Mutating a nanobody against a MarR-type protein

The target is an HTH marR-type domain-containing protein from Phascolarctobacterium.

Target sequence: MTHKLPIDAIKTLLIACHEAKRVVELQPPLPEGLTPGNLKVLDYIEYLERTAQPPKVSDIADLLQVTRPGITRLVGELQAINVIEKFSDEQDKRIVRLRMTDAGRKIHAYYIEQYHGWLATQLTDISEADINTTAATIAKLYQTMSTHKPALQGHAPTIRKRKEKNND

Starting nanobody, numbered sequentially along its chain: EVQLVESGGGLVQPGGSLRLSCAASGFTISNYRMAWFRQAPGKEREFVAESRSGRSPNYGASVVGRFTMSRDDSKNTVYLQMNSLRAEDTAVYYCAARFAFLYAGGFAYWGQGTLVTVSS

Here is the predicted structure of the unmutated complex.
């Protein structure tokens, strides 16, 4: 039996993704120099410091699925605001690793730990199962859309702007 | 149904080796970060190792150099090779999974664990 979702279910899903972008925009404003993109890099550096060891730039690029030039830019932004620093690996000086500065730890504590802690007290109607299902659905949608081109038939229709009244 | 089933635990003497397996069903591990955690009696759960398909694993400081995580995506299974075992490695070892894009946050799936006892 072929499983096929109704078109209205597809609309529901895509509209919900649109609203999810608006939800992200309701997060606290970030200070100058800090963006959602580089904050994600800082958060990942914190994760690796806590669980394993300070990362190389390549470790971050691989895990965040960002191009090497893209991750180099985001790391540079964080260095410019003194929230991370580079250092040489003790065993192999050719290896450059990243760690948070004291200022970086304060930024992470305020914008990630405290904010997430507050939000957790507010979301009493959302279960962990809901969160896991939501994450899984988004991951499946992204994987499908990023790896498959739509099989649309014919040429794209032409879009025409409405003519101003000019009776030529 | 999603399941993670660990196996290979047992009793081993200090300095010995043991290989754990975690067989996944209900999903394909190729799109997941797979991880090993452990919990000794009376202690908090401790990170052991994590990997993505095609990438080198990250290891917890207490096991780096002694443990090696590997994966076989064709068998939907991950492994933990534990060498130079010590008494402090005694714990229940858990396999866990989260989607690859979740660089942080929680793990959605957990196994029931397999007991490793390191004792003379």
């Amino acid at each position: 039996m072929t499983h096929k979702l109704p078109i209205d279910a597809i609309k529901t899903l895509l509209i919900a993704c649109h609203e999810a972008k608006r939800v992200v925009e309701l997060q606290p404003p970030l200070p100058e120099g800090l963006t959602p993109g580089n904050l994600k890099v800082l958060d990942y550096i914190e994760y690796l410091e806590r669980t394993a060891q300070p990362p190389k730039v390549s470790d971050i690029a691989d895990l965040l699925q960002v191009t090497r030039p893209g991750i180099t830019r985001l790391v540079g932004e964080l260095q410019a605001i003194n929230v991370i620093e580079k250092f040489s690996d003790e065993q192999d000086k050719r290896i450059v690793r990243l760690r948070m500065t004291d200022a970086g730890r304060k930024i992470h504590a305020y914008y990630i730990e405290q904010y997430h802690g507050w939000l957790a007290t507010q979301l009493t109607d959302i279960s962990e199962a809901d969160i896991n299902t939501t994450a899984a659905t988004i991951a499946k949608l992204y994987q499908t859309m990023s790896t498959h081109k739509p099989a649309l038939q014919g040429h794209a229709p032409t879009i025409r702007k409405r003519k101003e009244k000019n009776n030529d | 149904e999603v399941q993670l089933v660990e196996s290979g635990g047992g009793l081993v003497q200090p300095g010995g080796s043991l290989r754990l397996s975690c067989a996944a069903s209900g999903f394909t591990i190729s799109n997941y970060r797979m991880a090993w955690f452990r919990q000794a009696p009376g202690k908090e759960r401790e990170f052991v190792a994590e990997s993505r398909s095609g990438r080198s694993p990250n290891y917890g400081a207490s096991v780096v150099g002694r443990f090696t995580m590997s994966r076989d995506d064709s068998k939907n299974t991950v492994y933990l090779q534990m060498n130079s075992l010590r008494a402090e490695d005694t714990a229940v070892y858990y396999c866990a999974a989260r989607f690859a894009f979740l660089y942080a946050g929680g793990f959605a799936y957990w196994g029931q664990g397999t007991l490793v006892t390191v004792s003379s």

All structures and binding outcomes here are predictions from models of the target and binder together, not measurements.

1. Q: What does R52→I + F99→P do to the starting design? A: The pair is predicted to be helpful and is kept. In the binder's CDR2, isoleucine gives up the arginine's hydrogen bond to the backbone of target D62, but still touches target L63 and adds Q65. In CDR3, proline keeps the phenylalanine's contact with target A139 and loses A136, while binder F101 gains target I138. Proline may steady the loop and help seat F101, but neither mutation can be credited alone.

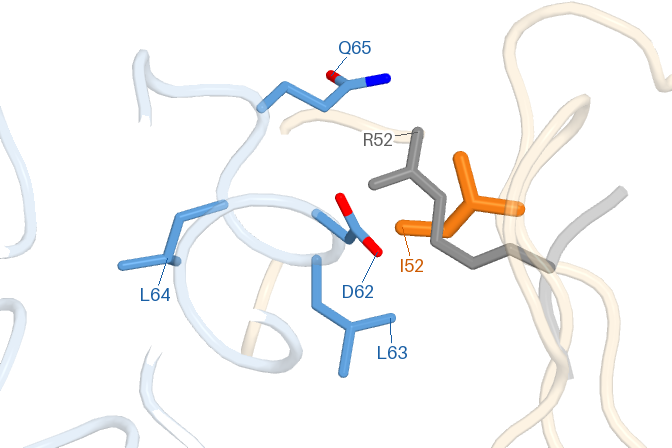
R52→I beside target D62, L63, L64 and Q65, with the old side chain gray, the new one orange and target residues blue. Dashes in these pictures mark polar contacts in a single prediction; the text goes by what most predictions agree on, which may be fewer bonds.

2. Q: How does N31→H + P99→L compare with the best design so far? A: It is predicted to be harmless but no better, and is dropped. In CDR1, histidine still touches target Q143 but lacks the asparagine's hydrogen bond to it. Leucine extends the proline's contact from target A139 to A135 and A136, yet binder F101 loses target I138 and binder A108 loses target N132. The gains and losses may cancel.

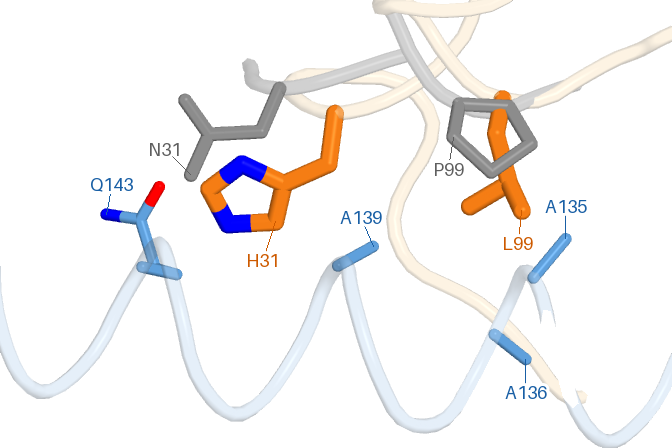
P99→L and N31→H with target A135, A136, A139 and Q143.

3. Q: What comes of A104→N in CDR3? A: The prediction is that it is helpful, and it carries forward. Alanine makes no lasting contact with the target, whereas asparagine hydrogen-bonds to target D43 and lies against Y47. Its amide can donate a hydrogen bond to a carboxylate, which probably makes it a good fit for this acidic spot on a helix.

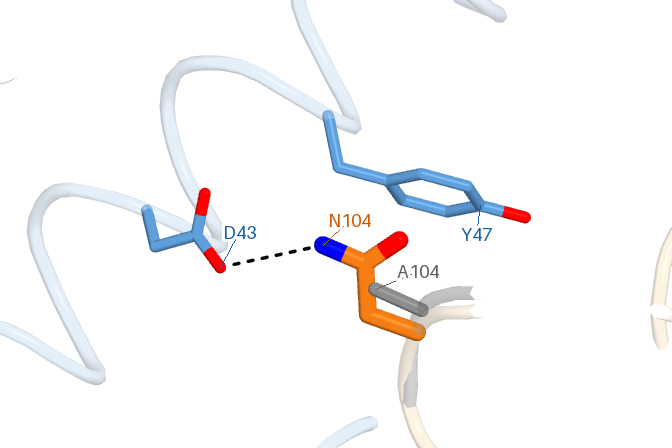
A104→N near target D43 and Y47.

4. Q: How does R33→N in CDR1 fare? A: It is predicted to be very harmful and is discarded. Arginine hydrogen-bonds to the backbone of target L63, while asparagine holds no stable contact, and binder N58 loses its contact with L63 too. The shorter side chain probably cannot reach the backbone carbonyl.

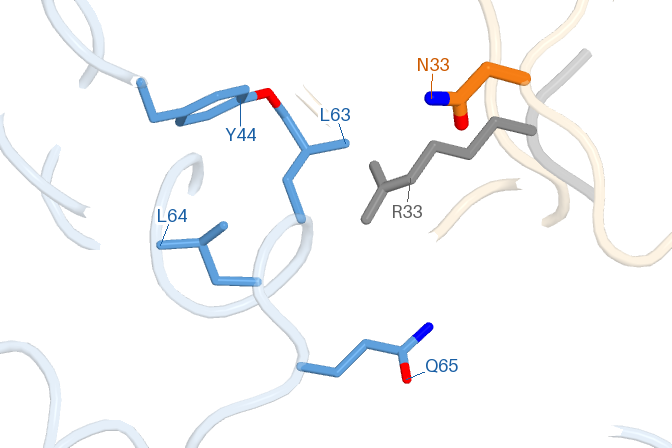
R33→N with target Y44, L63, L64 and Q65.

5. Q: Does S56→G in CDR2 make a difference? A: Hardly: it is predicted to be harmless, and serine stays. Serine only grazes target L63, and glycine grazes D62 and L63. Binder I52 loses its contact with L63 at no clear cost. The serine side chain seems to contribute little.

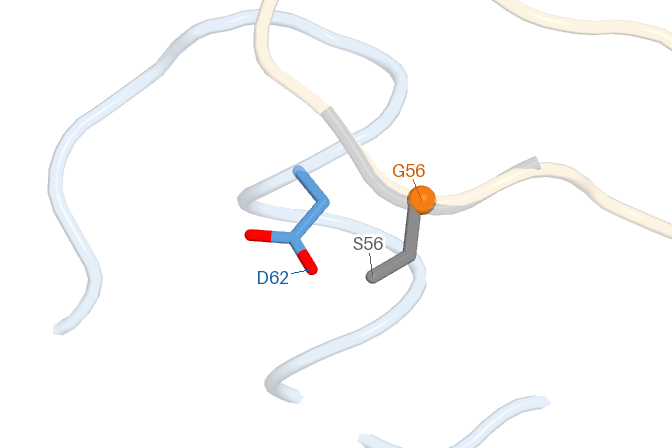
S56→G near target D62.

6. Q: What happens with R33→Q? A: A very harmful effect is predicted, so arginine remains. Where arginine bonds to the backbone of target L63, the glutamine variant has no reliably modelled complex. Glutamine can donate hydrogen bonds and is longer than asparagine, but the results suggest that the site needs arginine's reach, its charged tip or both.

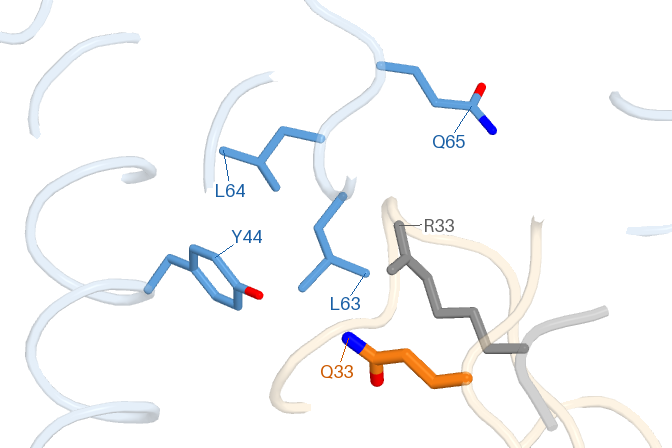
R33→Q with target Y44, L63, L64 and Q65.

7. Q: What is the effect of R33→L + N58→I? A: Together they are predicted to be very harmful, and both are dropped. Binder R33 and N58, the latter in CDR2, both meet target L63 beforehand, and the variant cannot be placed with confidence. Leucine's side chain cannot make the arginine's hydrogen bond. That loss could be explanation enough, so N58→I cannot be judged separately.

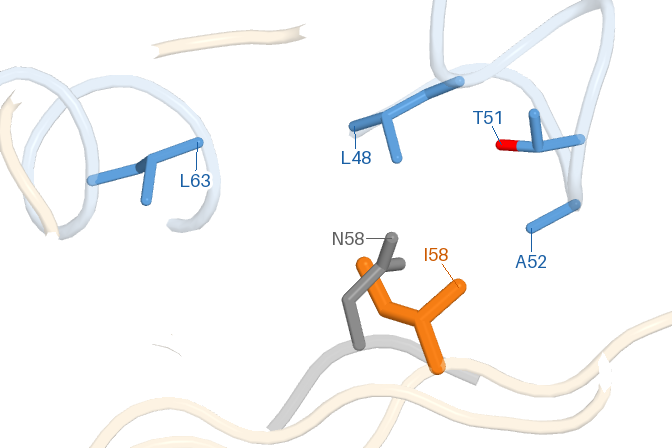
N58→I with target L48, T51, A52 and L63.

8. Q: Where does Y103→K in CDR3 lead? A: To a design that is set aside, since the mutation is predicted to be very harmful. Tyrosine nestles against target K40, Y44 and L64, and with lysine no dependable binding arrangement emerges. Lysine lacks the broad ring that suits these aromatic and aliphatic surfaces, and its charge may also be repelled by target K40.

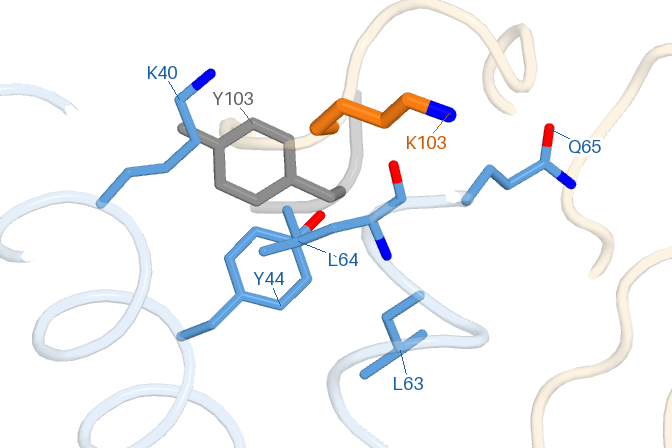
Y103→K with target K40, Y44, L63, L64 and Q65.

9. Q: What does N104→P do? A: It too is predicted to be very harmful, and asparagine is retained. The asparagine bonds to target D43 and touches Y47, whereas the proline variant's placement is uncertain. Since alanine is tolerated here without those contacts, their loss is unlikely to be the whole reason. Proline's ring and missing backbone NH may distort CDR3.

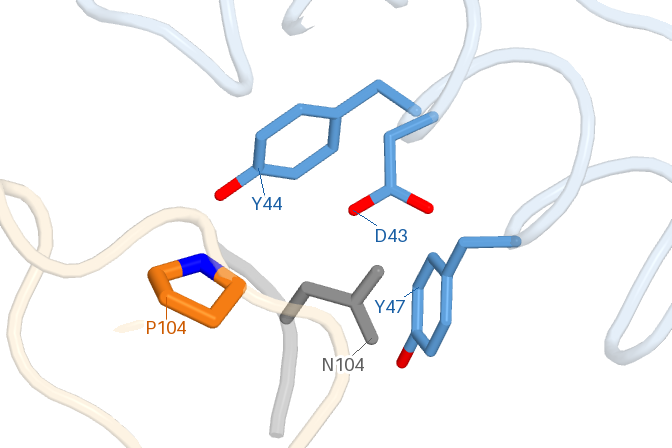
N104→P with target D43, Y44 and Y47.

10. Q: How does L102→F in CDR3 turn out? A: It is predicted to be harmful and is not kept. Phenylalanine makes firm contact with target A135, which leucine only brushes. However, neighbouring binder F101 loses target A135 and A139 and picks up Y142. The added bulk appears to push F101 out of a more favorable seat.

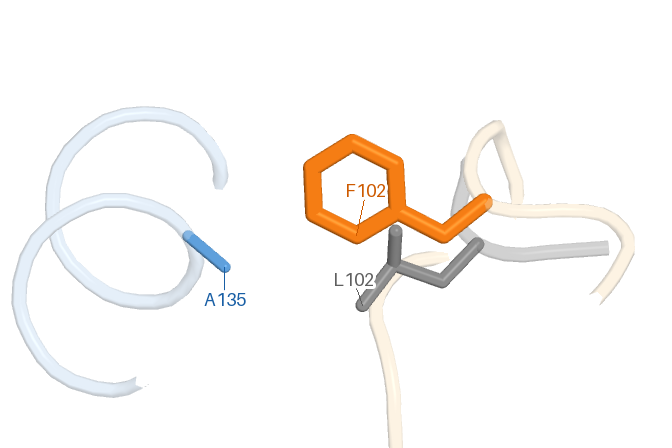
L102→F beside target A135.

11. Q: What follows from S56→R? A: The mutation is predicted to be harmless, with no real gain, so serine stays. Unlike the barely engaged serine, arginine forms a salt bridge with target D62 and a hydrogen bond with target S58, and binder R55 gains target Q65. It also sits close to the like charge of target K56, and that repulsion may offset the new attractions.

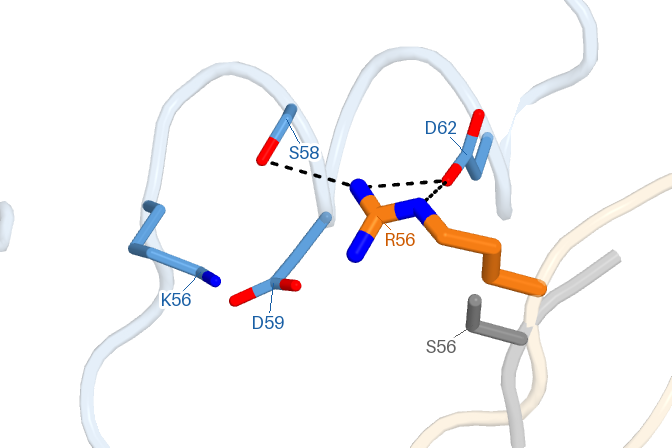
S56→R with target K56, S58, D59 and D62.

12. Q: How does F101→V + N104→G in CDR3 fare? A: Very harmful is the prediction, and neither mutation carries forward. Beforehand, binder F101 covers target A135, I138 and A139, and binder N104 engages target D43 and Y47. The variant yields no trustworthy complex. Valine may be too small for the hydrophobic patch, and glycine removes the amide and may loosen the loop, but their shares cannot be separated.

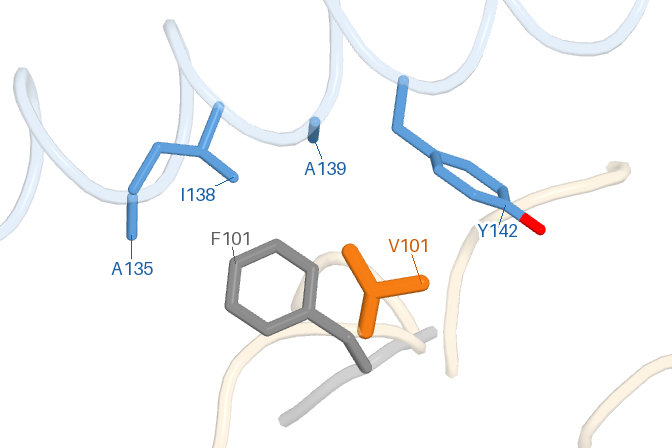
F101→V with target A135, I138, A139 and Y142, the variant laid onto the earlier design's pose.

13. Q: What about R55→F + A100→R? A: The combination is predicted to be harmful and is discarded. In CDR2, phenylalanine still touches target D62 but cannot form the arginine's salt bridge. In CDR3, the new arginine rests against target Q65, which alanine hardly reaches, and binder P99 gains target A135. Losing the charge pair is a plausible cause, though this step does not isolate it.

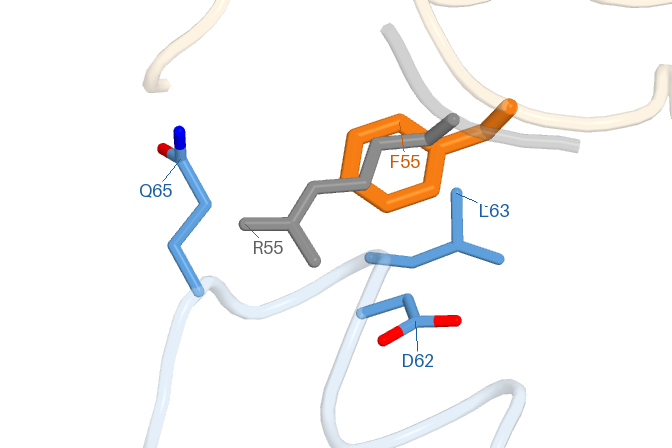
R55→F with target D62, L63 and Q65.

14. Q: What does Y59→L in CDR2 bring? A: It is predicted to be helpful and joins the best design so far. Tyrosine and leucine alike only skim target T51 and A52, and binder I52 loses its contact with target L63. The contacts do not explain the improvement.

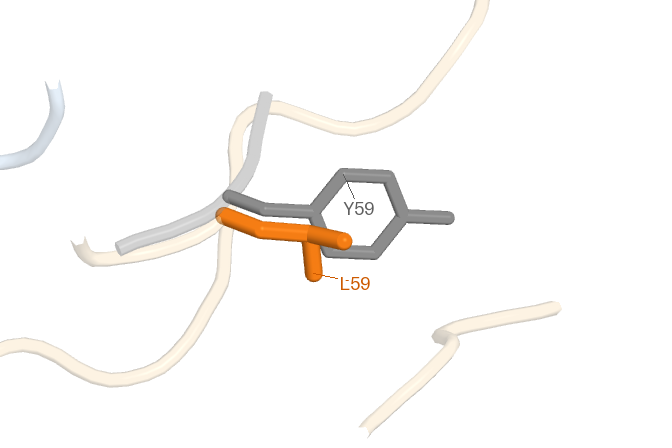
Y59→L, with no target residue close enough to be drawn.

15. Q: What results from R33→V + F101→L? A: The pair is predicted to be very harmful and is dropped. It replaces both the arginine bonded to the backbone of target L63 and the ring lying on target A135, I138 and A139, and no convincing complex is modelled. Every other replacement of binder R33 also fares badly, so this says little about leucine at 101 by itself.

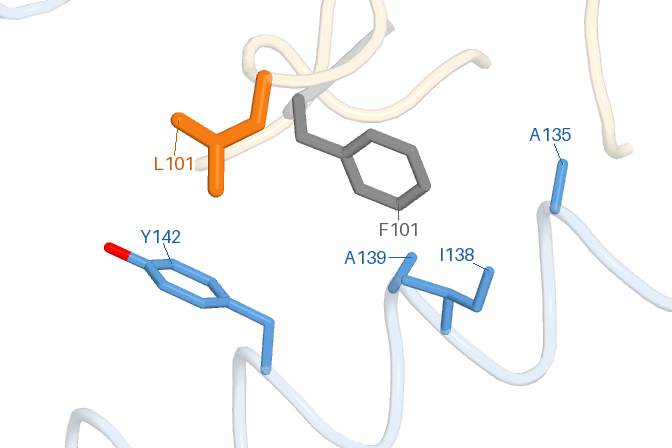
F101→L with target A135, I138, A139 and Y142.

16. Q: How does E50→D in CDR2 compare? A: It is predicted to be very harmful, so glutamate stays. Glutamate hydrogen-bonds to target Y47, which aspartate scarcely touches. The charge is the same, but one methylene fewer probably leaves the carboxylate short of the tyrosine's hydroxyl.

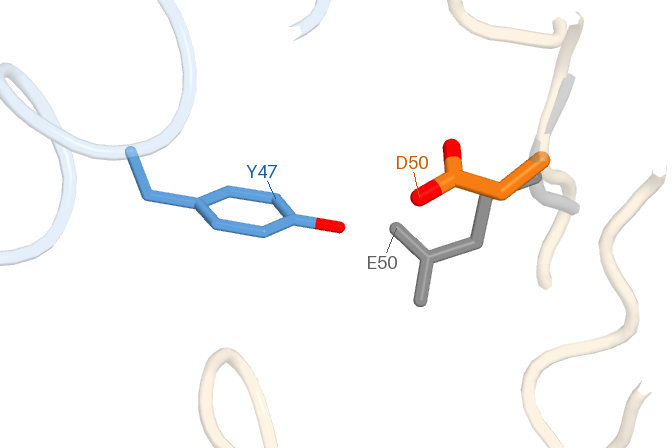
E50→D beside target Y47.

The best design overall comes from step 14 and carries R52→I + Y59→L + F99→P + A104→N. It is predicted to be far better than the start, and its interface is modelled with confidence.

Final sequence: EVQLVESGGGLVQPGGSLRLSCAASGFTISNYRMAWFRQAPGKEREFVAESISGRSPNLGASVVGRFTMSRDDSKNTVYLQMNSLRAEDTAVYYCAARPAFLYNGGFAYWGQGTLVTVSS

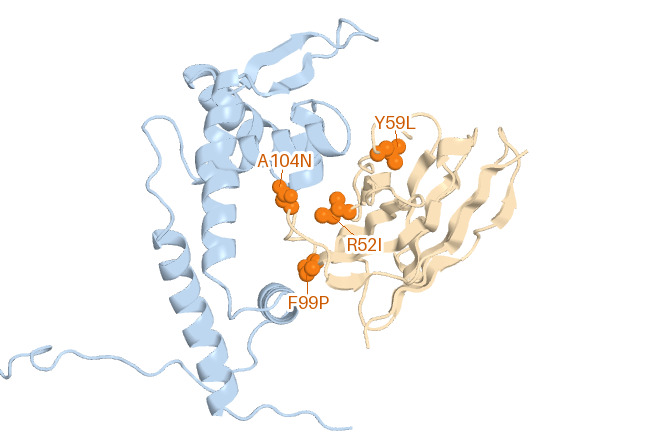
The whole final complex, with the target pale blue, the binder pale orange and the side chains that differ from the start as orange spheres.

For this target, the predictions favor polar side chains with the right reach: binder R33 to the backbone of target L63, binder E50 to target Y47, and binder N104 to target D43. They also favor an aromatic ring at binder 103, against target K40, Y44 and L64. Binder F101 on target A135, I138 and A139, and binder R55 paired with target D62, look worth keeping, although both are replaced only alongside other mutations.

The favored design also has I52 against target Q65, P99 against target A139, and leucine at binder 59 for reasons that remain unclear. Binder F47 and R98 meet target T51 and Y47 respectively but are never varied, while binder 56 tolerates both glycine and arginine. The predictions argue against shorter or uncharged residues at binder 33, aspartate at 50, phenylalanine at 102, lysine at 103 and proline at 104. Added contacts need not improve predicted binding when they displace a neighbour or bring like charges together.